The target is a bacterial DUF1232 domain-containing protein.

Target sequence: MTDLELLKALDKWIQTLSEDAKELRAAIDLPDTSREAKKLLVGGLSYLIMKIDLIPDYIGGVGVLDDASVLRVAAFEALKAGMPSASDRFKEIAGDLELVKLLLEDHYDKFSAYVVGLPDKRIRNRTADVILDEKGAMDQFDREIEDEVRGYKPKPLGENERTLREFRSFIKTKVL

Starting minibinder sequence: NEELRELRRIAFSLLRQAFRNLRDANRAGDEFGFRFYFAIIRFLLRVLRRIDAEEARERRRRAQ

The two are predicted to dock like this:
């Protein structure tokens, strides 16, 4: 039962990615969002921007599930860091962290540590502090988010048995 | 059952894509992506096993 609900949630997250990104961006501007919370939100959104930059022709599908999961960890950690005015929708996104934990199991701790570290990473030559403190950097960040949100279209899933054969071969050679 | 068939379709579609993403992460040396898509694949295989078990139980009930 929980596994089937998680499957439905993953499919939904693919569909809602752009709306979730908008929700996190708006949360940076909410009254009394703490600076630590703002940095975490910038970090999660920077991952989205960085990922799309690396794979510009791939939009939608399972390939955005790491983006969707990063946003949920960032939203949850931002709530913990201080967001007294968070919307109900933001809290719903943050609450999906429990589903991310179920999905990742033993991989969750490294995943969340990576996400918490994103504010300090230089992504497109900017850290979260730079984005928050320099209006030009924030303006550029906003344009990049708007471009990705506007361009995002979930793609229909395709297809074939060759992919499963490659997976079996890969597992045989790479997983000890 | 119609819902289980739909869930199976979704799970297979995601599984095919997850395998491609795992392979690509491995080729790029992307350990973060690799661990993520490994977990996705593990989950999807578990879901498919649950769907298979539910369908097998339904077939046995109907044969009674």

All structures and outcomes below were computed rather than measured, so treat them as plausible but untested predictions.

## Round 1: Q17H/A18K/N26A/F43Y

The binder's Q17 and A18 touched target V62, N26 grazed target K174, and F43 sat against target D3, L6, L7, L10 and L103. With these mutations, the binder was predicted to bind more loosely. The pose shifted, and Y43 hydrogen-bonded to target D3 but left L7 and L10. Binder K18 took over Q17's hydrogen bond to the target's V62 backbone. Lost hydrophobic contact may have hurt, though no single mutation can be blamed.

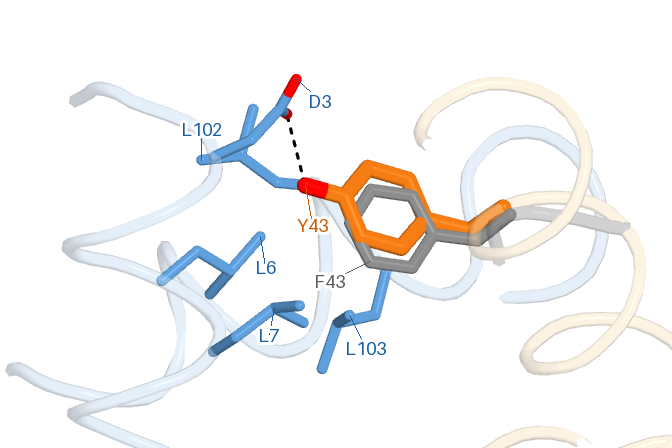
F43Y near target D3, L6, L7, L102 and L103, with the old binder overlaid on the new pose (old side chain gray, new orange, target blue). Each close-up shows one of several predicted models, with close polar atoms joined by dashes; the text counts only contacts that most of the models share.

## Round 2: A39L

Binder A39, on helix 2, rested against target L104. With leucine there, the modelled complex was weaker. L39 also reached target H107, but binder R42 lost its bonds to target L104 and D106 and paired with E105 instead. The extra bulk probably disturbed this neighbor.

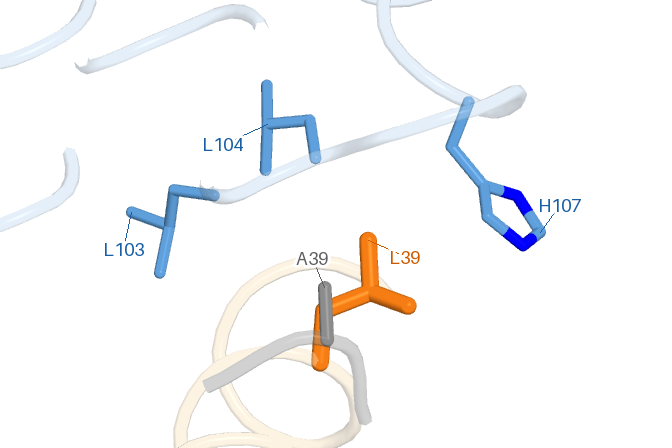
A39L beside target L103, L104 and H107.

## Round 3: L14I/L15Y/F43W

Binder L14 touched target V62, L15 had no lasting partner, and F43 occupied the target's leucine patch. The set was predicted to be affinity-neutral, so the starting design stayed. In a shifted pose, I14 added target L7 and L157, Y15 met target F167 and F170, and W43 kept the leucines. Losses elsewhere may have offset these gains.

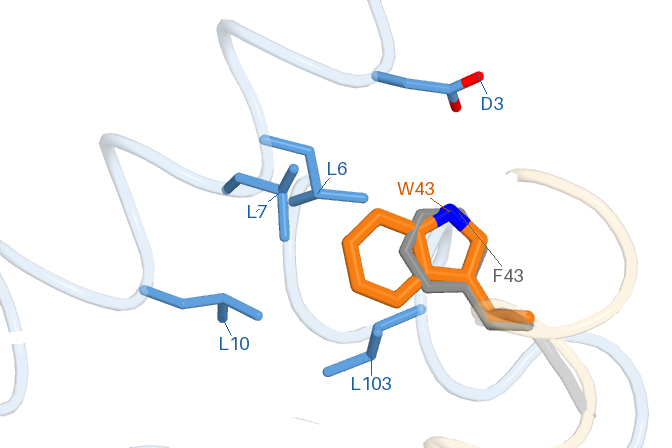
F43W near target D3, L6, L7, L10 and L103, with the old binder overlaid on the new pose.

## Round 4: F32L

Binder F32 nestled among target Y47, V70, F111 and Y114. The leucine version was predicted to hold the target more loosely. L32 kept only target F111 and Y114, suggesting that it was too small to span this largely aromatic pocket.

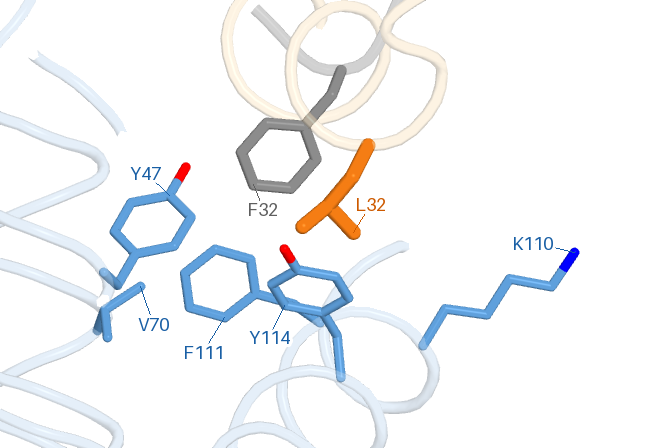
F32L among target Y47, V70, K110, F111 and Y114.

## Round 5: I40L

Binder I40, on helix 2, leaned on target L103. When I40L was introduced, the computed complex was tighter, making this the best design so far. L40 contacted target L65 instead, and binder R20 picked up target Y58. Leucine branches farther from the backbone, which probably fitted this hydrophobic spot better.

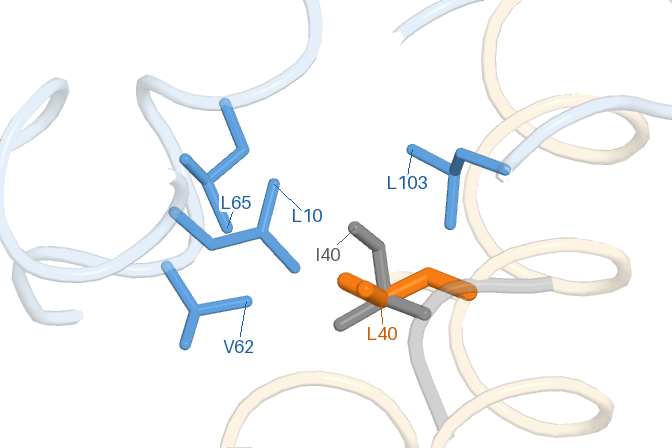
I40L near target L10, V62, L65 and L103.

## Round 6: L15Y

With I40L carried forward, binder L15 touched target F167. Tyrosine came out neutral for predicted affinity and was not kept. Y15 only brushed target F170, so the original contact may have contributed little.

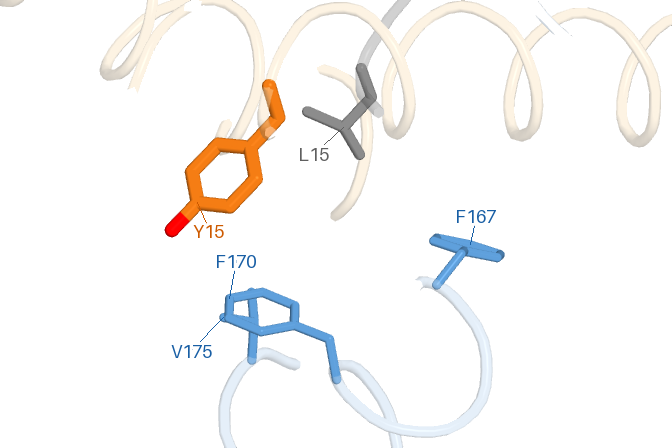
L15Y near target F167, F170 and V175.

## Round 7: R42Y

Binder R42 hydrogen-bonded to the target's L104 backbone and formed a salt bridge with its D106. The mutant was expected to bind more loosely. Y42 lost both interactions and merely grazed target E105. This acidic loop seems to favor a long, positive side chain.

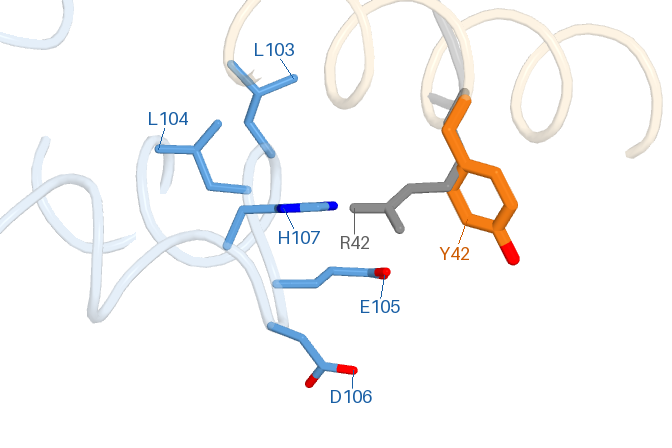
R42Y beside target L103, L104, E105, D106 and H107.

## Round 8: F43H

Binder F43 lay against target D3, L6, L7, L10 and L103. With histidine in its place, the predicted complex was weaker. H43 retained only target L6 and L103. Like tyrosine earlier, this more polar ring lost target L7 and L10, whereas tryptophan had kept them, so the patch probably prefers a broad hydrophobic face.

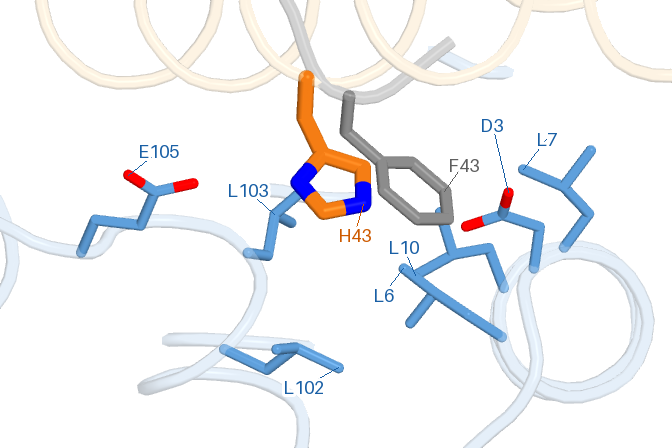
F43H near target D3, L6, L7, L10 and L103.

## Round 9: Q17L

Binder Q17 hydrogen-bonded to the target backbone at G61 and V62. The mutation was computed to be affinity-neutral and was left behind. L17 still touched target V62 without those bonds, which perhaps gained little over bonds to water.

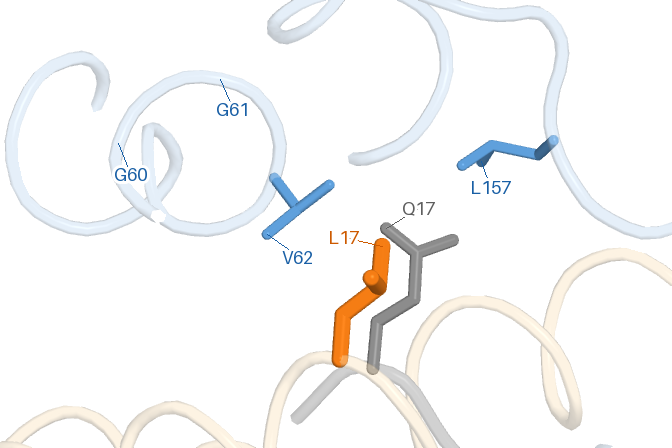
Q17L near target G60, G61, V62 and L157.

## Round 10: F36Y

Binder F36 was surrounded by target L65, D66, S69, L103, L104 and F111. The mutant was predicted to bind much like the best design so far, and F36 stayed. Y36 kept those neighbors and added hydrogen bonds to the target's S69 and L65 backbone. These may only have repaid the cost of burying a hydroxyl.

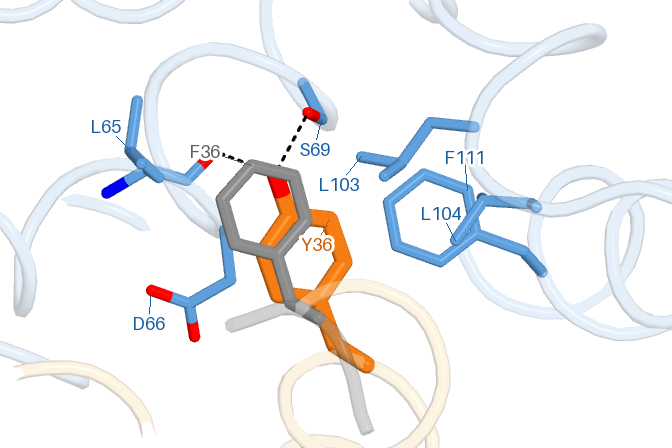
F36Y among target L65, D66, S69, L103, L104 and F111.

## Round 11: A18R

Binder A18, on helix 1, lightly touched target V62. When arginine went in, the modelled complex was far weaker. R18 only skimmed target G61, G63 and L65, while binder L14, Q17 and Y37 each lost an interaction with target V62. There was probably too little room for a long, charged side chain.

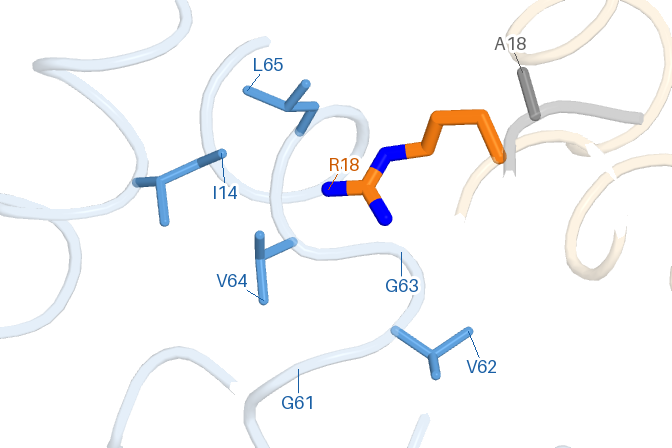
A18R near target I14, G61, V62, G63, V64 and L65.

## Round 12: L14W/R35N/V47A

Binder L14 touched target V62, R35 sat near the like-charged target K110, and V47 grazed target D3, L4 and L7. The combination was predicted to enhance affinity and became the best design so far. W14 spread across target L7, L10, D11, I14, V62 and L65, N35 met target H107, and A47 remained peripheral. Broader hydrophobic coverage and relief of charge repulsion could both have helped, but this round did not separate them.

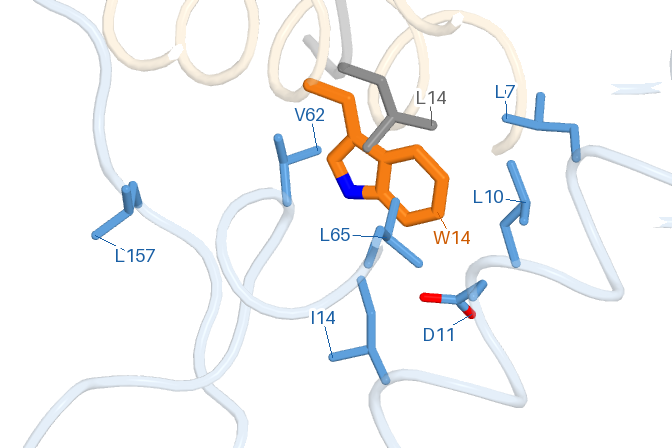
L14W among target L7, L10, D11, I14, V62 and L65.

## Round 13: A63G

A63, near the binder's C-terminus, had no persistent contact with the target. Predicted binding was about the same with glycine, which was not adopted. G63 found no partner either, presumably because it lay outside the interface.

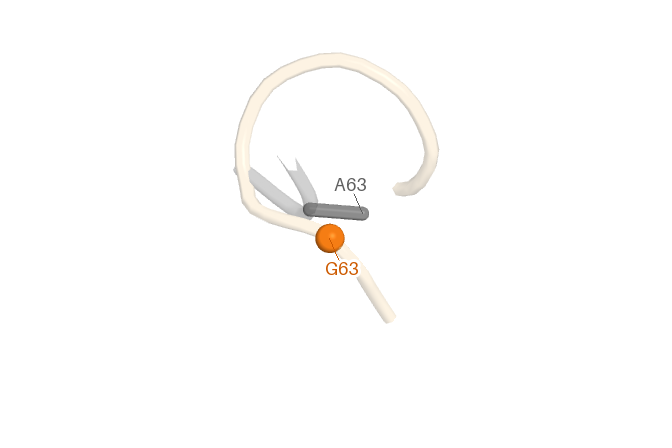
A63G, with no target residue near enough to show.

## Round 14: F12T/N26K/Y37N/R50E

Binder F12 grazed target F167, N26 had no stable partner, Y37 hydrogen-bonded to the target's D66 and G63 backbone, and R50 touched target L4. With all four mutations, the computed complex was tighter, and they were carried forward. T12 settled against target F167 and E50 kept target L4, while K26 and N37 made no lasting contact. The contacts do not readily explain the gain, since Y37's hydrogen bonds disappeared.

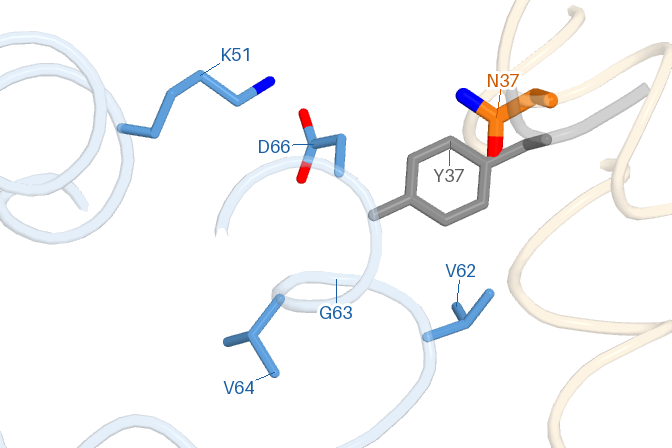
Y37N near target K51, V62, G63, V64 and D66.

## Round 15: W14Y

Binder W14 bridged target L7, L10, D11, I14, V62 and L65. Tyrosine was predicted to reduce affinity. Y14 gained a hydrogen bond to target D11 but no longer reached L10 or L65. Tryptophan's larger hydrophobic surface apparently mattered more than the new bond.

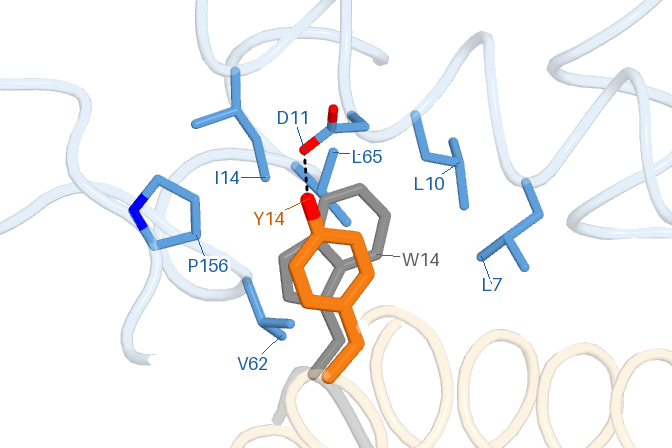
W14Y among target L7, L10, D11, I14, V62 and L65.

## Round 16: A11H/R16K/N21E/F32M

Binder A11 brushed target L7, R16 lay on target F167, N21 skimmed target V62 and G63, and F32 filled the aromatic pocket. This variant was expected to bind far more loosely. H11 and K16 kept similar contacts, E21 pressed against target G63, and M32 lost target V70. Removing the ring may have hurt, as with F32L, but these modest changes do not fully explain so large a drop.

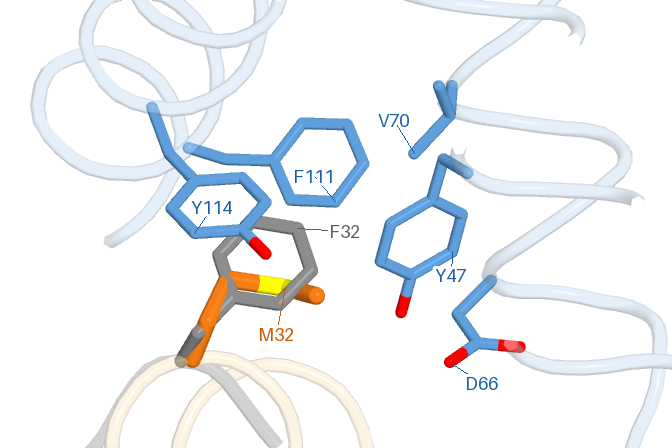
F32M among target Y47, D66, V70, F111 and Y114.

## Round 17: A11L/E31D/R42L

Binder A11 grazed target L7, E31 formed a salt bridge with target K110, and R42 held target L104, E105 and D106. With these mutations introduced, the predicted complex was much weaker. The pose moved and L11 rested on target L7, but D31 and L42 lost their partners, and binder E3 parted from target K8. The missing salt bridges are a likely cause, though their separate shares are unknown.

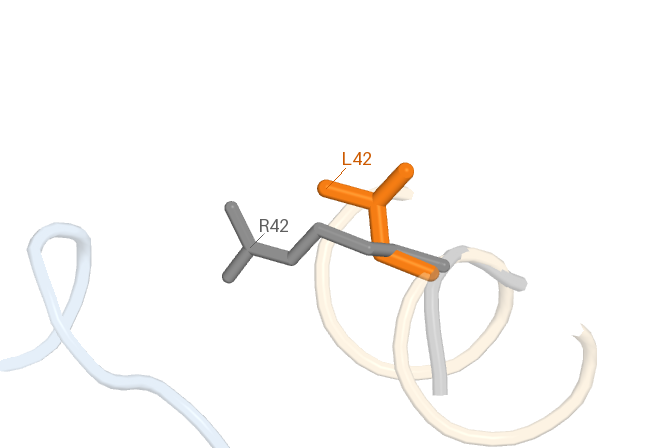
R42L, with the old binder overlaid on the new pose and no target residue near enough to show.

## Round 18: A18F/F19M/F38Y/L40I

Binder A18 brushed target V62, and F19 lay against target F170, I171, K174 and V175. On helix 2, F38 touched target H107 and L40 touched target V62 and L65. The set was predicted to reduce affinity sharply. M19 lost stable contact, F18 occupied target V62 and L65, I40 switched to target L103, and Y38 kept target H107. Losing F19's ring, crowding position 18 and undoing I40L could all have contributed.

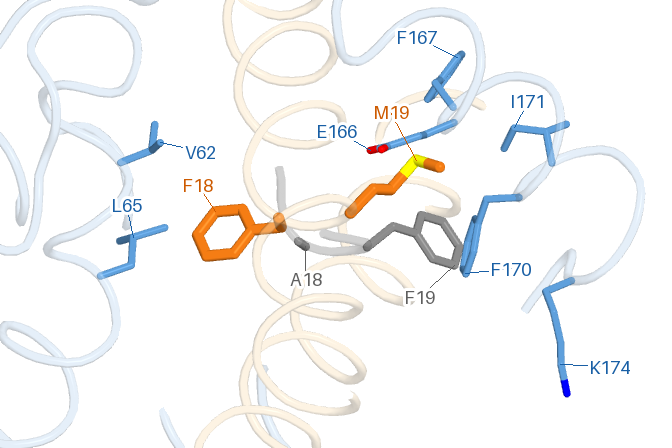
F19M and A18F near target V62, L65, F167, F170, I171 and K174.

## The final design

The overall best was the design from round 14, predicted to bind far better than the start. It carried F12T/L14W/N26K/R35N/Y37N/L40 in place of I40/V47A/R50E.

Final sequence: NEELRELRRIATSWLRQAFRNLRDAKRAGDEFGFNFNFALIRFLLRALREIDAEEARERRRRAQ

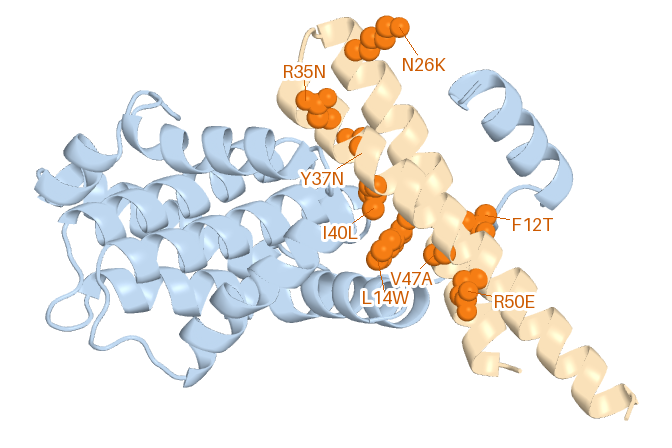
The final complex, with the target pale blue, the binder pale orange and the side chains that differ from the start as orange spheres.

## What this target wants

The predictions favor large hydrophobic side chains on both binder helices. On helix 1, that means tryptophan at 14, reaching target L10 and L65, and probably phenylalanine at 19 against target F170 and I171, although F19 was never changed alone. On helix 2, they favor F32 in the target's aromatic pocket, phenylalanine or tyrosine at 36, leucine over isoleucine at 40, and a broad hydrophobic ring at 43 on the target's leucine patch. Beside this core, they favor arginine at 42, facing target E105 and D106.

The predictions argue against enlarging binder A18 or A39, shrinking the side chains at 14, 32 or 43, and removing the charge at 42. They also give little reason to chase hydrogen bonds within the core, where new ones brought no predicted gain and covering the target's hydrophobic surface seemed to count for more.